# Redesigning a nanobody's contacts with a bacterial RNA 2',3'-cyclic phosphodiesterase

The target is RNA 2',3'-cyclic phosphodiesterase from Bacteria.

Target sequence: MRPLKEVRLFFALWPDQDVRNQVFENLKRVNLDLDQCRLVAASNIHLTLHFIGNTSIAEMKCMDVQARLVNADPFKLTLDYSGYFKKPKVLWFGCQAAPQQLFKLQRSLGQRIAQCAYEPESRPYSPHLTVARKVNRAPESTPFDPVHWAVNRFVLVESISISGEVRYEVVNSFPLPGD

Starting nanobody: QVQLQESGGGLVMTGGSLRLSCAVSGRTSSIDAIAWFRQAPGKEREFVSGMIEYIGKTYSADSVKDRFTISRDKTKNTVYLQMNSLKPEDTAVYYCAAETSGDEYLITDPSSYNYWGQGTQVTVSS

Here is the predicted structure of the unmutated complex.
């Protein structure tokens, strides 16, 4: 029997407008070849925790239940680094030294959702916020003003493809309980 | 839903100037980029000049970069194309377009734009 519906999912930190505006102030300074690169839409910038991919509605419900059981403290995330992945040709913003709380959250979430039909990536987690793709050469270094991000929740996002167009929709939000 | 309406086209002599306007209405806060494209008879639609809203950067095609300037008046929700030193090869229907969908876009690619105006004719005579 074929599934009635499949969904394409990922877990992420989703910036509010203030965080997005700080990201944009840094992006303004980067000299990009605008006739070649593809910019990530302003409303779609995010920091991925786990990429799930295509899965079933039943597994989405499993992951929702398990994600609600994650017990991690709120923390501050400061983006202070502009990086470039040469092989995928991606410009990204991130941390020179990411806080341990981010790695704890990502690991905790991975352990929870591994009880669903999801196998966490075995490679080390490399937190980054992608701002542009198809960046054919590394941009010249420019000053980076720190982006201050108070992390008090994470989200489950559905990637929806309609008539060849992709958009992201936050389907659930998971607050981080304080101590 | 974004709506775009061009105006300001017309007949002008070689060397003259014209300013096109694109009135933007609807969910304007969802717009990541606005651009002008043009299409001459028998040719494909080509990129002219564009603006990335949230970082305030502009980009113009090489054939027009020293003659055409894109700008925006946020108080009137209007985007302009100032066209100077016009040449007969600038004769075309000019379209305003907006990008509001998808997870990424290329400013020069017409397939990145999901809202289009109806066009305004620019004719440059010798």

Both the structures and the outcomes below are computed: each outcome is a predicted change in binding, and nothing here has been measured. Residues are numbered sequentially along each chain shown.

## CDR2 over L34 and L39

What happens when I52, a CDR2 residue resting on the target's L34 and L39, becomes a tyrosine (I52→Y)?

Result: the mutant is inferior by the score, so the starting design remains the reference. Y52 still covers L34 and L39, and its side chain adds a hydrogen bond to the backbone of L34. Elsewhere, the binder's G102 loses its backbone pairing with the target's V166, and I107 loses its contact with L34. The larger ring probably needs more room than isoleucine did, at the expense of neighboring CDR3 contacts.

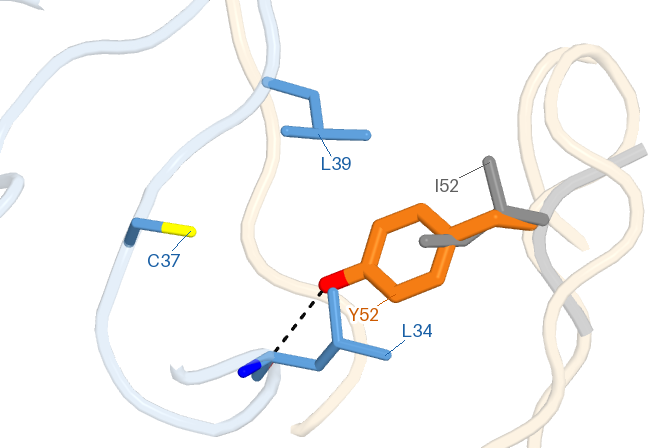
Close-up of I52→Y, with the old side chain in gray, the new one in orange and the target's L34, C37 and L39 in blue. Throughout, dashed lines are the polar contacts of just the one model drawn; some don't hold up in repeat predictions, and the text doesn't count them.

## The middle of CDR3, beside L39

What does Y105, in the middle of CDR3, contribute through its hydroxyl, and what if the edit Y105→F removes it?

Result: the mutant comes out ahead in the prediction and becomes the new reference. Before and after, residue 105 pairs backbone to backbone with the target's L39 and lays its ring on that leucine. The tyrosine hydroxyl had no hydrogen bond to the target in the model, so the likely benefit is a less polar ring against a greasy side chain. The binder's D109 also gains a salt bridge with the target's R38.

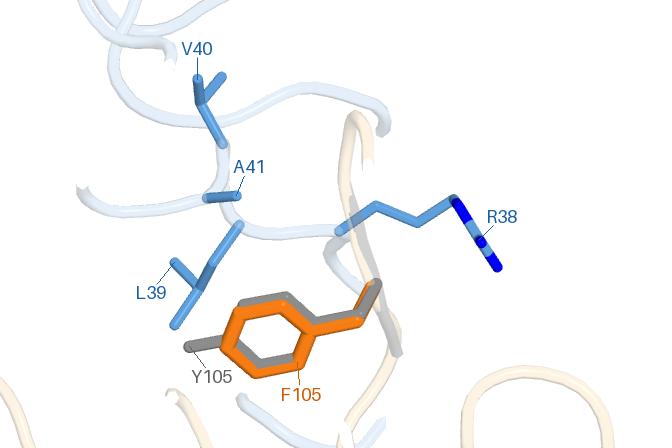
Close-up of Y105→F beside the target's R38, L39, V40 and A41.

## CDR1 and the far end of CDR3

Can two changes in charge, D32→N in CDR1 plus S112→D late in CDR3, alter the fit?

Result: the modelled interface improves, and both edits are carried forward. N32 keeps what D32 had: contact with the target's A41 and a side-chain hydrogen bond to the backbone of A42. S112 had only grazed the target's R38, whereas D112 forms a salt bridge with it, despite sitting near the like-charged E165. D109 gives up its own salt bridge with R38, while the backbone of E104 gains a hydrogen bond to that arginine. A new negative charge facing R38 is a plausible source of the gain, but the two edits are not separated.

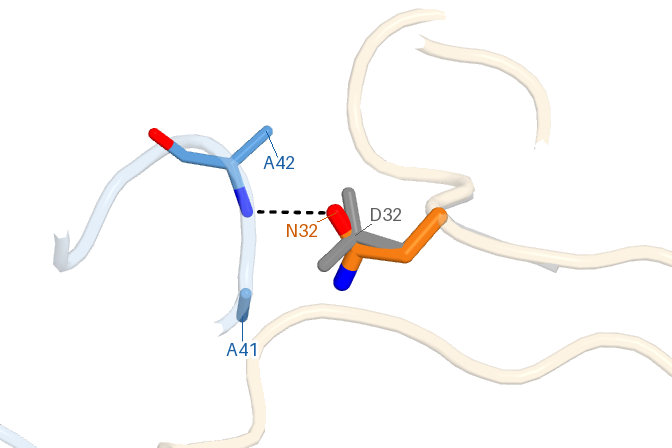
Close-up of D32→N beside the target's A41 and A42.

## The CDR3 tip at D35 and Q36

L106 lies against the target's D35 and Q36. What if it carries a positive charge instead (L106→R)?

Result: the mutant is level with the reference, which stays in place. R106 still rests on D35 and Q36, but it also sits close to the target's R38, and the binder's Y59 loses its hydrogen bond to D35. Repulsion between the two arginines may offset anything the longer side chain offers.

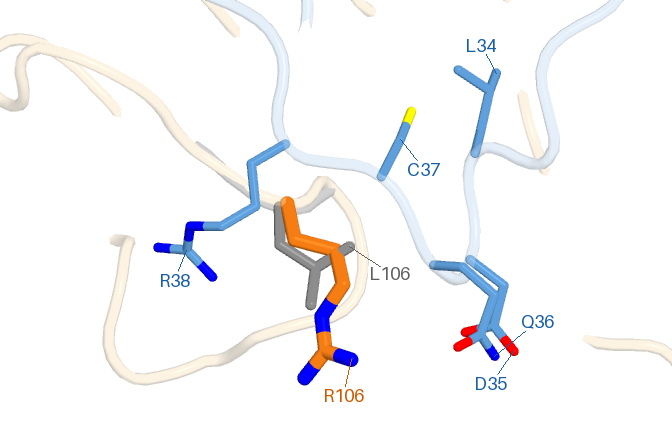
Close-up of L106→R beside the target's L34, D35, Q36, C37 and R38.

## CDR2 and CDR3 around the central strand

What follows from changing three contact residues together: Y54→F in CDR2, plus F105→R and T108→V in CDR3?

Result: the mutant falls far behind in the prediction, and the reference is unchanged. F54 still meets the target's F24 and A42 and now reaches L39, but it loses contact with A41 and the side-chain hydrogen bond Y54 made to the backbone of V40. R105 loses both the backbone pairing and the packing with L39, keeping only a backbone hydrogen bond to R38. V108 stays against D35, as T108 did. Nearby, N32 loses its hydrogen bond to A42, and E104 its salt bridge with R38. A charged arginine is a poor substitute for a ring against L39, though no single edit can be blamed.

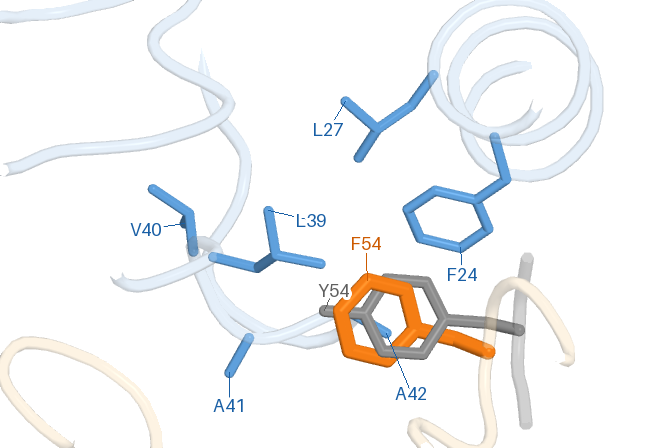
Close-up of Y54→F beside the target's F24, L27, L39, V40, A41 and A42.

What if one residue changes in each loop, N32→M in CDR1, I55→R in CDR2 and S101→Y in CDR3?

Result: the modelled interface deteriorates sharply, and the reference stands. The prediction does not settle on a reliable placement for this mutant, so its new contacts cannot be read. In the reference, N32 holds A41 and the backbone of A42, I55 nestles against the target's F24, L27 and K28, and S101 only skims R167. Putting an arginine near K28 would bring like charges together, one possible contributor among three edits.

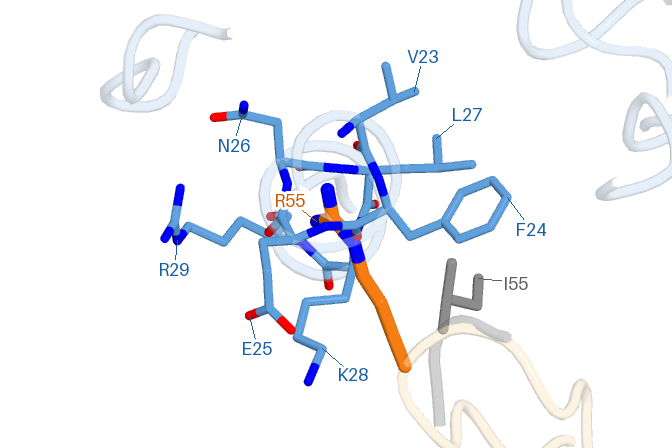
Close-up of I55→R, laid onto the earlier design's pose, with the target's V23, F24, E25, N26, L27, K28 and R29.

How does CDR3 respond to small nonpolar replacements at three sites, S101→V plus G102→A plus F105→I?

Result: this mutant is far inferior by the score and is not carried forward. V101 makes only light contact with the target's E165, V166 and R167. A102 loses the backbone hydrogen bond that G102 made to N44. I105 keeps its backbone pairing with L39, but its side chain moves from L39 to A41. Swapping a flat aromatic ring for a branched chain may weaken the match to L39, but the share of each edit is unknown.

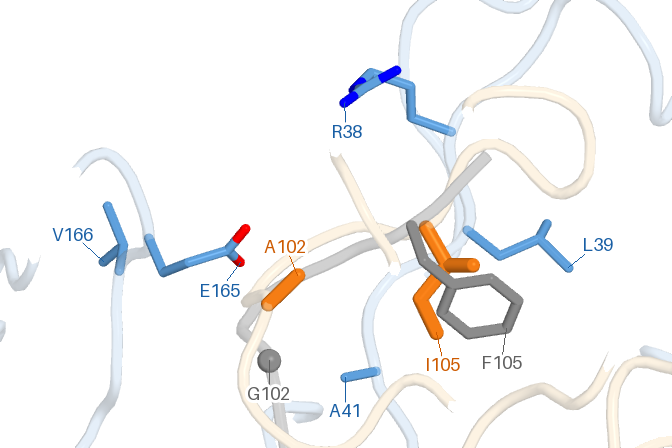
Close-up of F105→I and G102→A beside the target's R38, L39, A41, E165 and V166.

Can slight changes in side-chain size matter, as in I52→V plus D103→E plus I107→L?

Result: the mutant is superior by the score, and all three edits join the reference. V52 lets go of the target's L34 but stays on L39. E103 preserves the backbone pairing with A41 and V166 and the contacts with V166 and Y168, and its side chain adds a hydrogen bond to Y168. L107 remains on L34, as I107 was. These are conservative swaps that largely preserve the interface, and the contacts do not show which one helps.

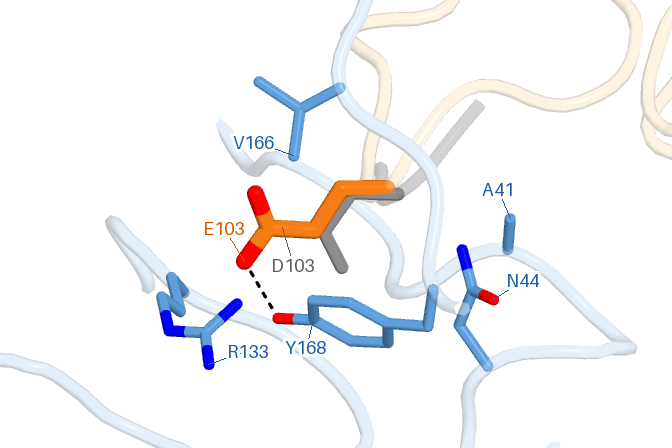
Close-up of D103→E beside the target's A41, N44, R133, V166 and Y168.

## CDR1 and CDR3 near A41

What if N32 becomes nonpolar while the hydroxyl returns at position 105 (N32→V plus F105→Y)?

Result: the mutant comes out far behind, leaving the reference as it was. V32 just grazes A41 and A42 and loses the hydrogen bond to the backbone of A42. Y105 retains its pairing and packing with L39 and adds contact with A41, while Y54 loses its own contact there. Valine has no polar group to replace asparagine's hydrogen bond, which probably contributes.

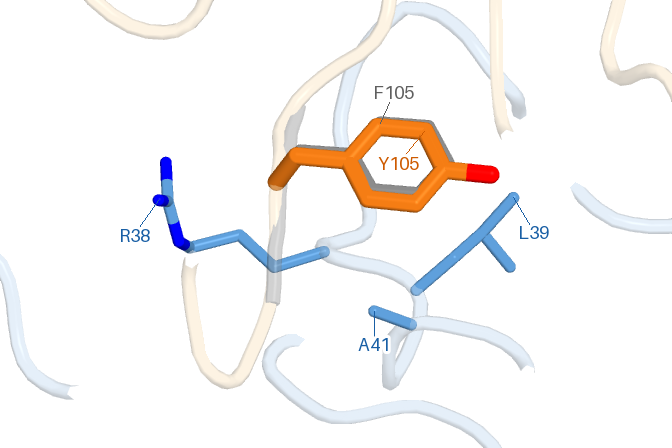
Close-up of F105→Y beside the target's R38, L39 and A41.

## The tyrosines of CDR2 and the CDR3 tip

How much do two CDR2 tyrosines matter when the CDR3 tip changes too, in Y54→L plus Y59→T plus L106→Y?

Result: the modelled interface deteriorates by a wide margin, and the reference holds. L54 still covers F24 and A42 but loses A41 and the hydrogen bond to the backbone of V40. T59 keeps L34 but loses both its packing and its hydrogen bond with D35. Y106 leaves D35 for C37, R38 and K134, staying on Q36 and gaining a hydrogen bond to K134. That new bond does not make up for the combined changes; lost tyrosine hydrogen bonds are a reasonable suspect.

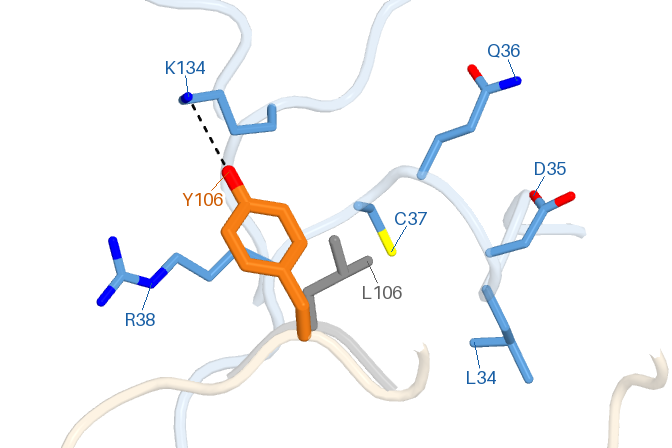
Close-up of L106→Y beside the target's L34, D35, Q36, C37, R38 and K134.

What becomes of the tip when neighboring leucines change together, L106→P plus L107→R?

Result: the mutant is far inferior by the score, and neither edit is kept. Its placement on the target is too uncertain for new contacts to be described. In the reference, L106 rests on D35 and Q36, and L107 on L34. A charged arginine is likely ill suited to the spot beside L34, but proline changed the loop at the same time.

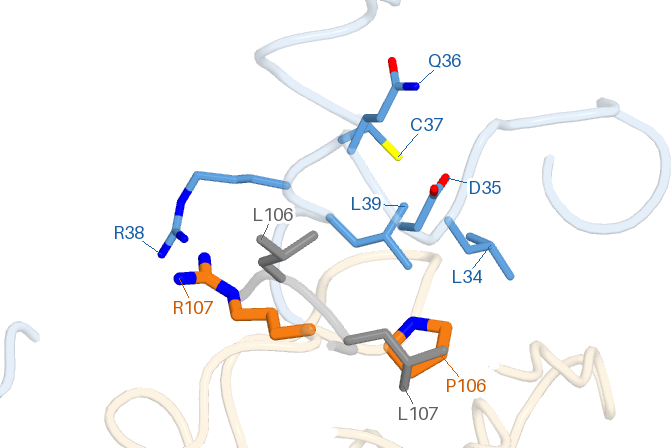
Close-up of L106→P and L107→R, laid onto the earlier design's pose, with the target's L34, D35, Q36, C37, R38 and L39.

Does a polar but uncharged tip behave differently, in T100→S plus L106→Q?

Result: there is practically no change in the prediction, and the reference stays. Residue 100 has no lasting contact with the target in either form. Q106 gives up packing on D35 for a side-chain hydrogen bond to its backbone, while remaining on Q36. T108 also gains a hydrogen bond to the backbone of D35. Polar gains and nonpolar losses may roughly cancel.

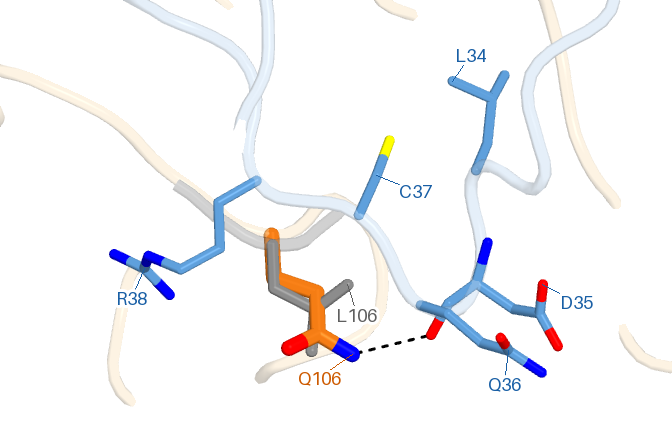
Close-up of L106→Q beside the target's L34, D35, Q36, C37 and R38.

## CDR3 beside R167, V166 and L39

What does a large ring do at position 101 when S101→Y is the only edit?

Result: the mutant is inferior by the score, so serine remains. S101 lightly touches E165, V166 and R167; Y101 settles more firmly on R167. The contacts do not explain why this extra packing fails to help.

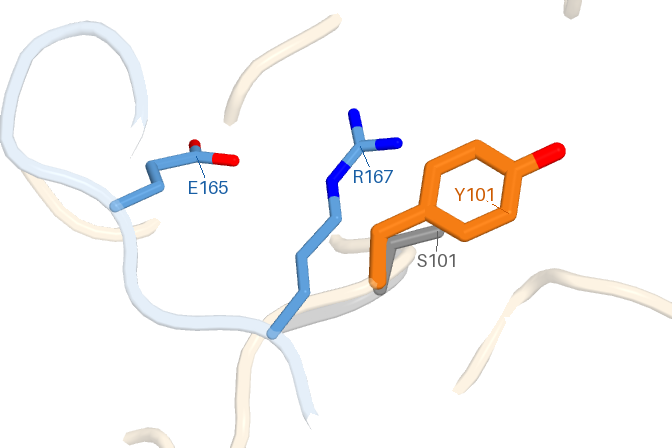
Close-up of S101→Y beside the target's E165 and R167.

What if two CDR3 positions return to their starting residues, E103→D plus F105→Y?

Result: the mutant comes out behind, and the reference is retained. D103 keeps every contact E103 had, including the hydrogen bond to Y168. Y105 holds L39 and adds A41, while Y54 loses A41. Once again the hydroxyl on Y105 has no listed bond to the target, so its polarity may be a cost.

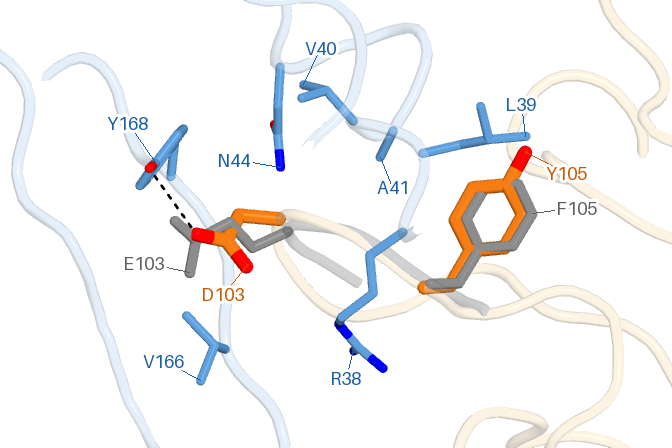
Close-up of E103→D and F105→Y beside the target's R38, L39, V40, A41, N44, V166 and Y168.

And if position 107 reverts as well, giving E103→D plus F105→Y plus L107→I?

Result: this version is far inferior in the prediction, and the reference remains. D103 even gains a salt bridge with R133, and I107 still touches L34. Compared with the preceding pair, the only extra edit is L107→I, which suggests that leucine's shape suits this spot better, at least in this setting. The listed contacts do not show why.

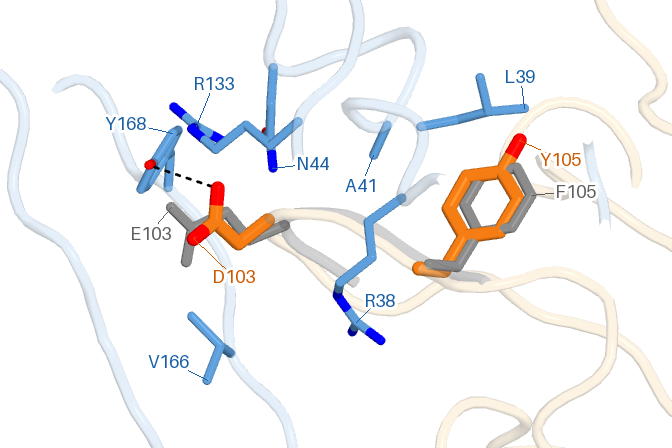
Close-up of E103→D and F105→Y, from the mutant that also has L107→I, beside the target's R38, L39, A41, N44, R133, V166 and Y168.

What if the same pair is joined by a reversion in CDR2 instead, as V52→I plus E103→D plus F105→Y?

Result: the mutant is inferior by the score and is not adopted. I52 regains L34 alongside L39, but L107 loses L34, and Y54 loses A41. D103 and Y105 keep their main contacts. The two side chains may be competing for the same leucine.

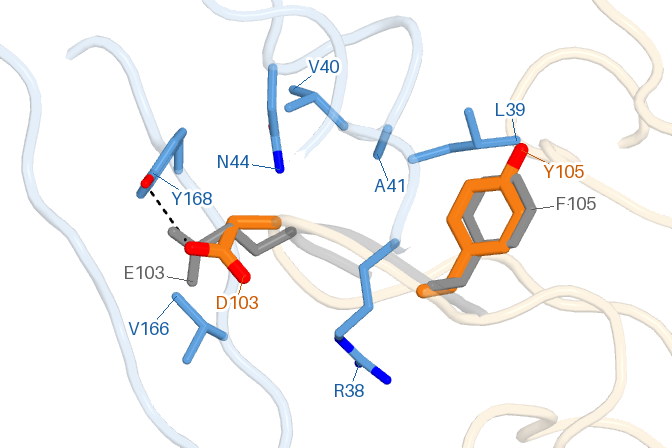
Close-up of E103→D and F105→Y, from the mutant that also has V52→I, beside the target's R38, L39, V40, A41, N44, V166 and Y168.

## The final interface

The best design overall is the reference set by I52→V, D103→E and I107→L, which also carries Y105→F, D32→N and S112→D. It is predicted to be far better than the starting nanobody.

Final nanobody: QVQLQESGGGLVMTGGSLRLSCAVSGRTSSINAIAWFRQAPGKEREFVSGMVEYIGKTYSADSVKDRFTISRDKTKNTVYLQMNSLKPEDTAVYYCAAETSGEEFLLTDPSDYNYWGQGTQVTVSS

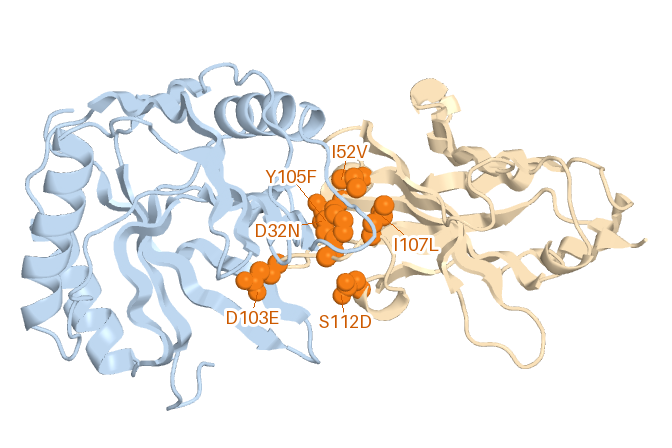
The whole final complex, with the target in pale blue, the binder in pale orange and the side chains that differ from the start as orange spheres.

## What this target wants from a binder

The predictions favor an aromatic, nonpolar side chain at position 105, against the target's L39. Phenylalanine beats tyrosine when tested alone, and every mutant that restores tyrosine does worse, though always with other edits. Arginine and isoleucine also appear only in losing groups.

Around that center, the models favor side chains that hydrogen-bond to exposed backbone: N32 to A42 and Y54 to V40. Y59 adds a bond to D35. Mutants that remove these groups fare badly, but never through one isolated edit. K57, which bonds to the backbone of K28 and V30, was never changed, so its importance is untested.

Negative charge suits the target's R38 and R133, where E104 and D112 sit. Glutamate at 103 belongs to the best design, but aspartate can make the same contacts, so the preference is tentative.

Nonpolar residues of modest size suit L34 and L39: valine at 52 and leucine at 107. Tyrosine at 52 is unfavorable by itself. Position 106 is more forgiving, since arginine alone and glutamine alongside T100→S change little.

The predictions advise against a bulky ring at 101, and they give reason for caution about charge beside L34 or L39, positive charge near K28, and any replacement of G102, whose backbone bonds to N44.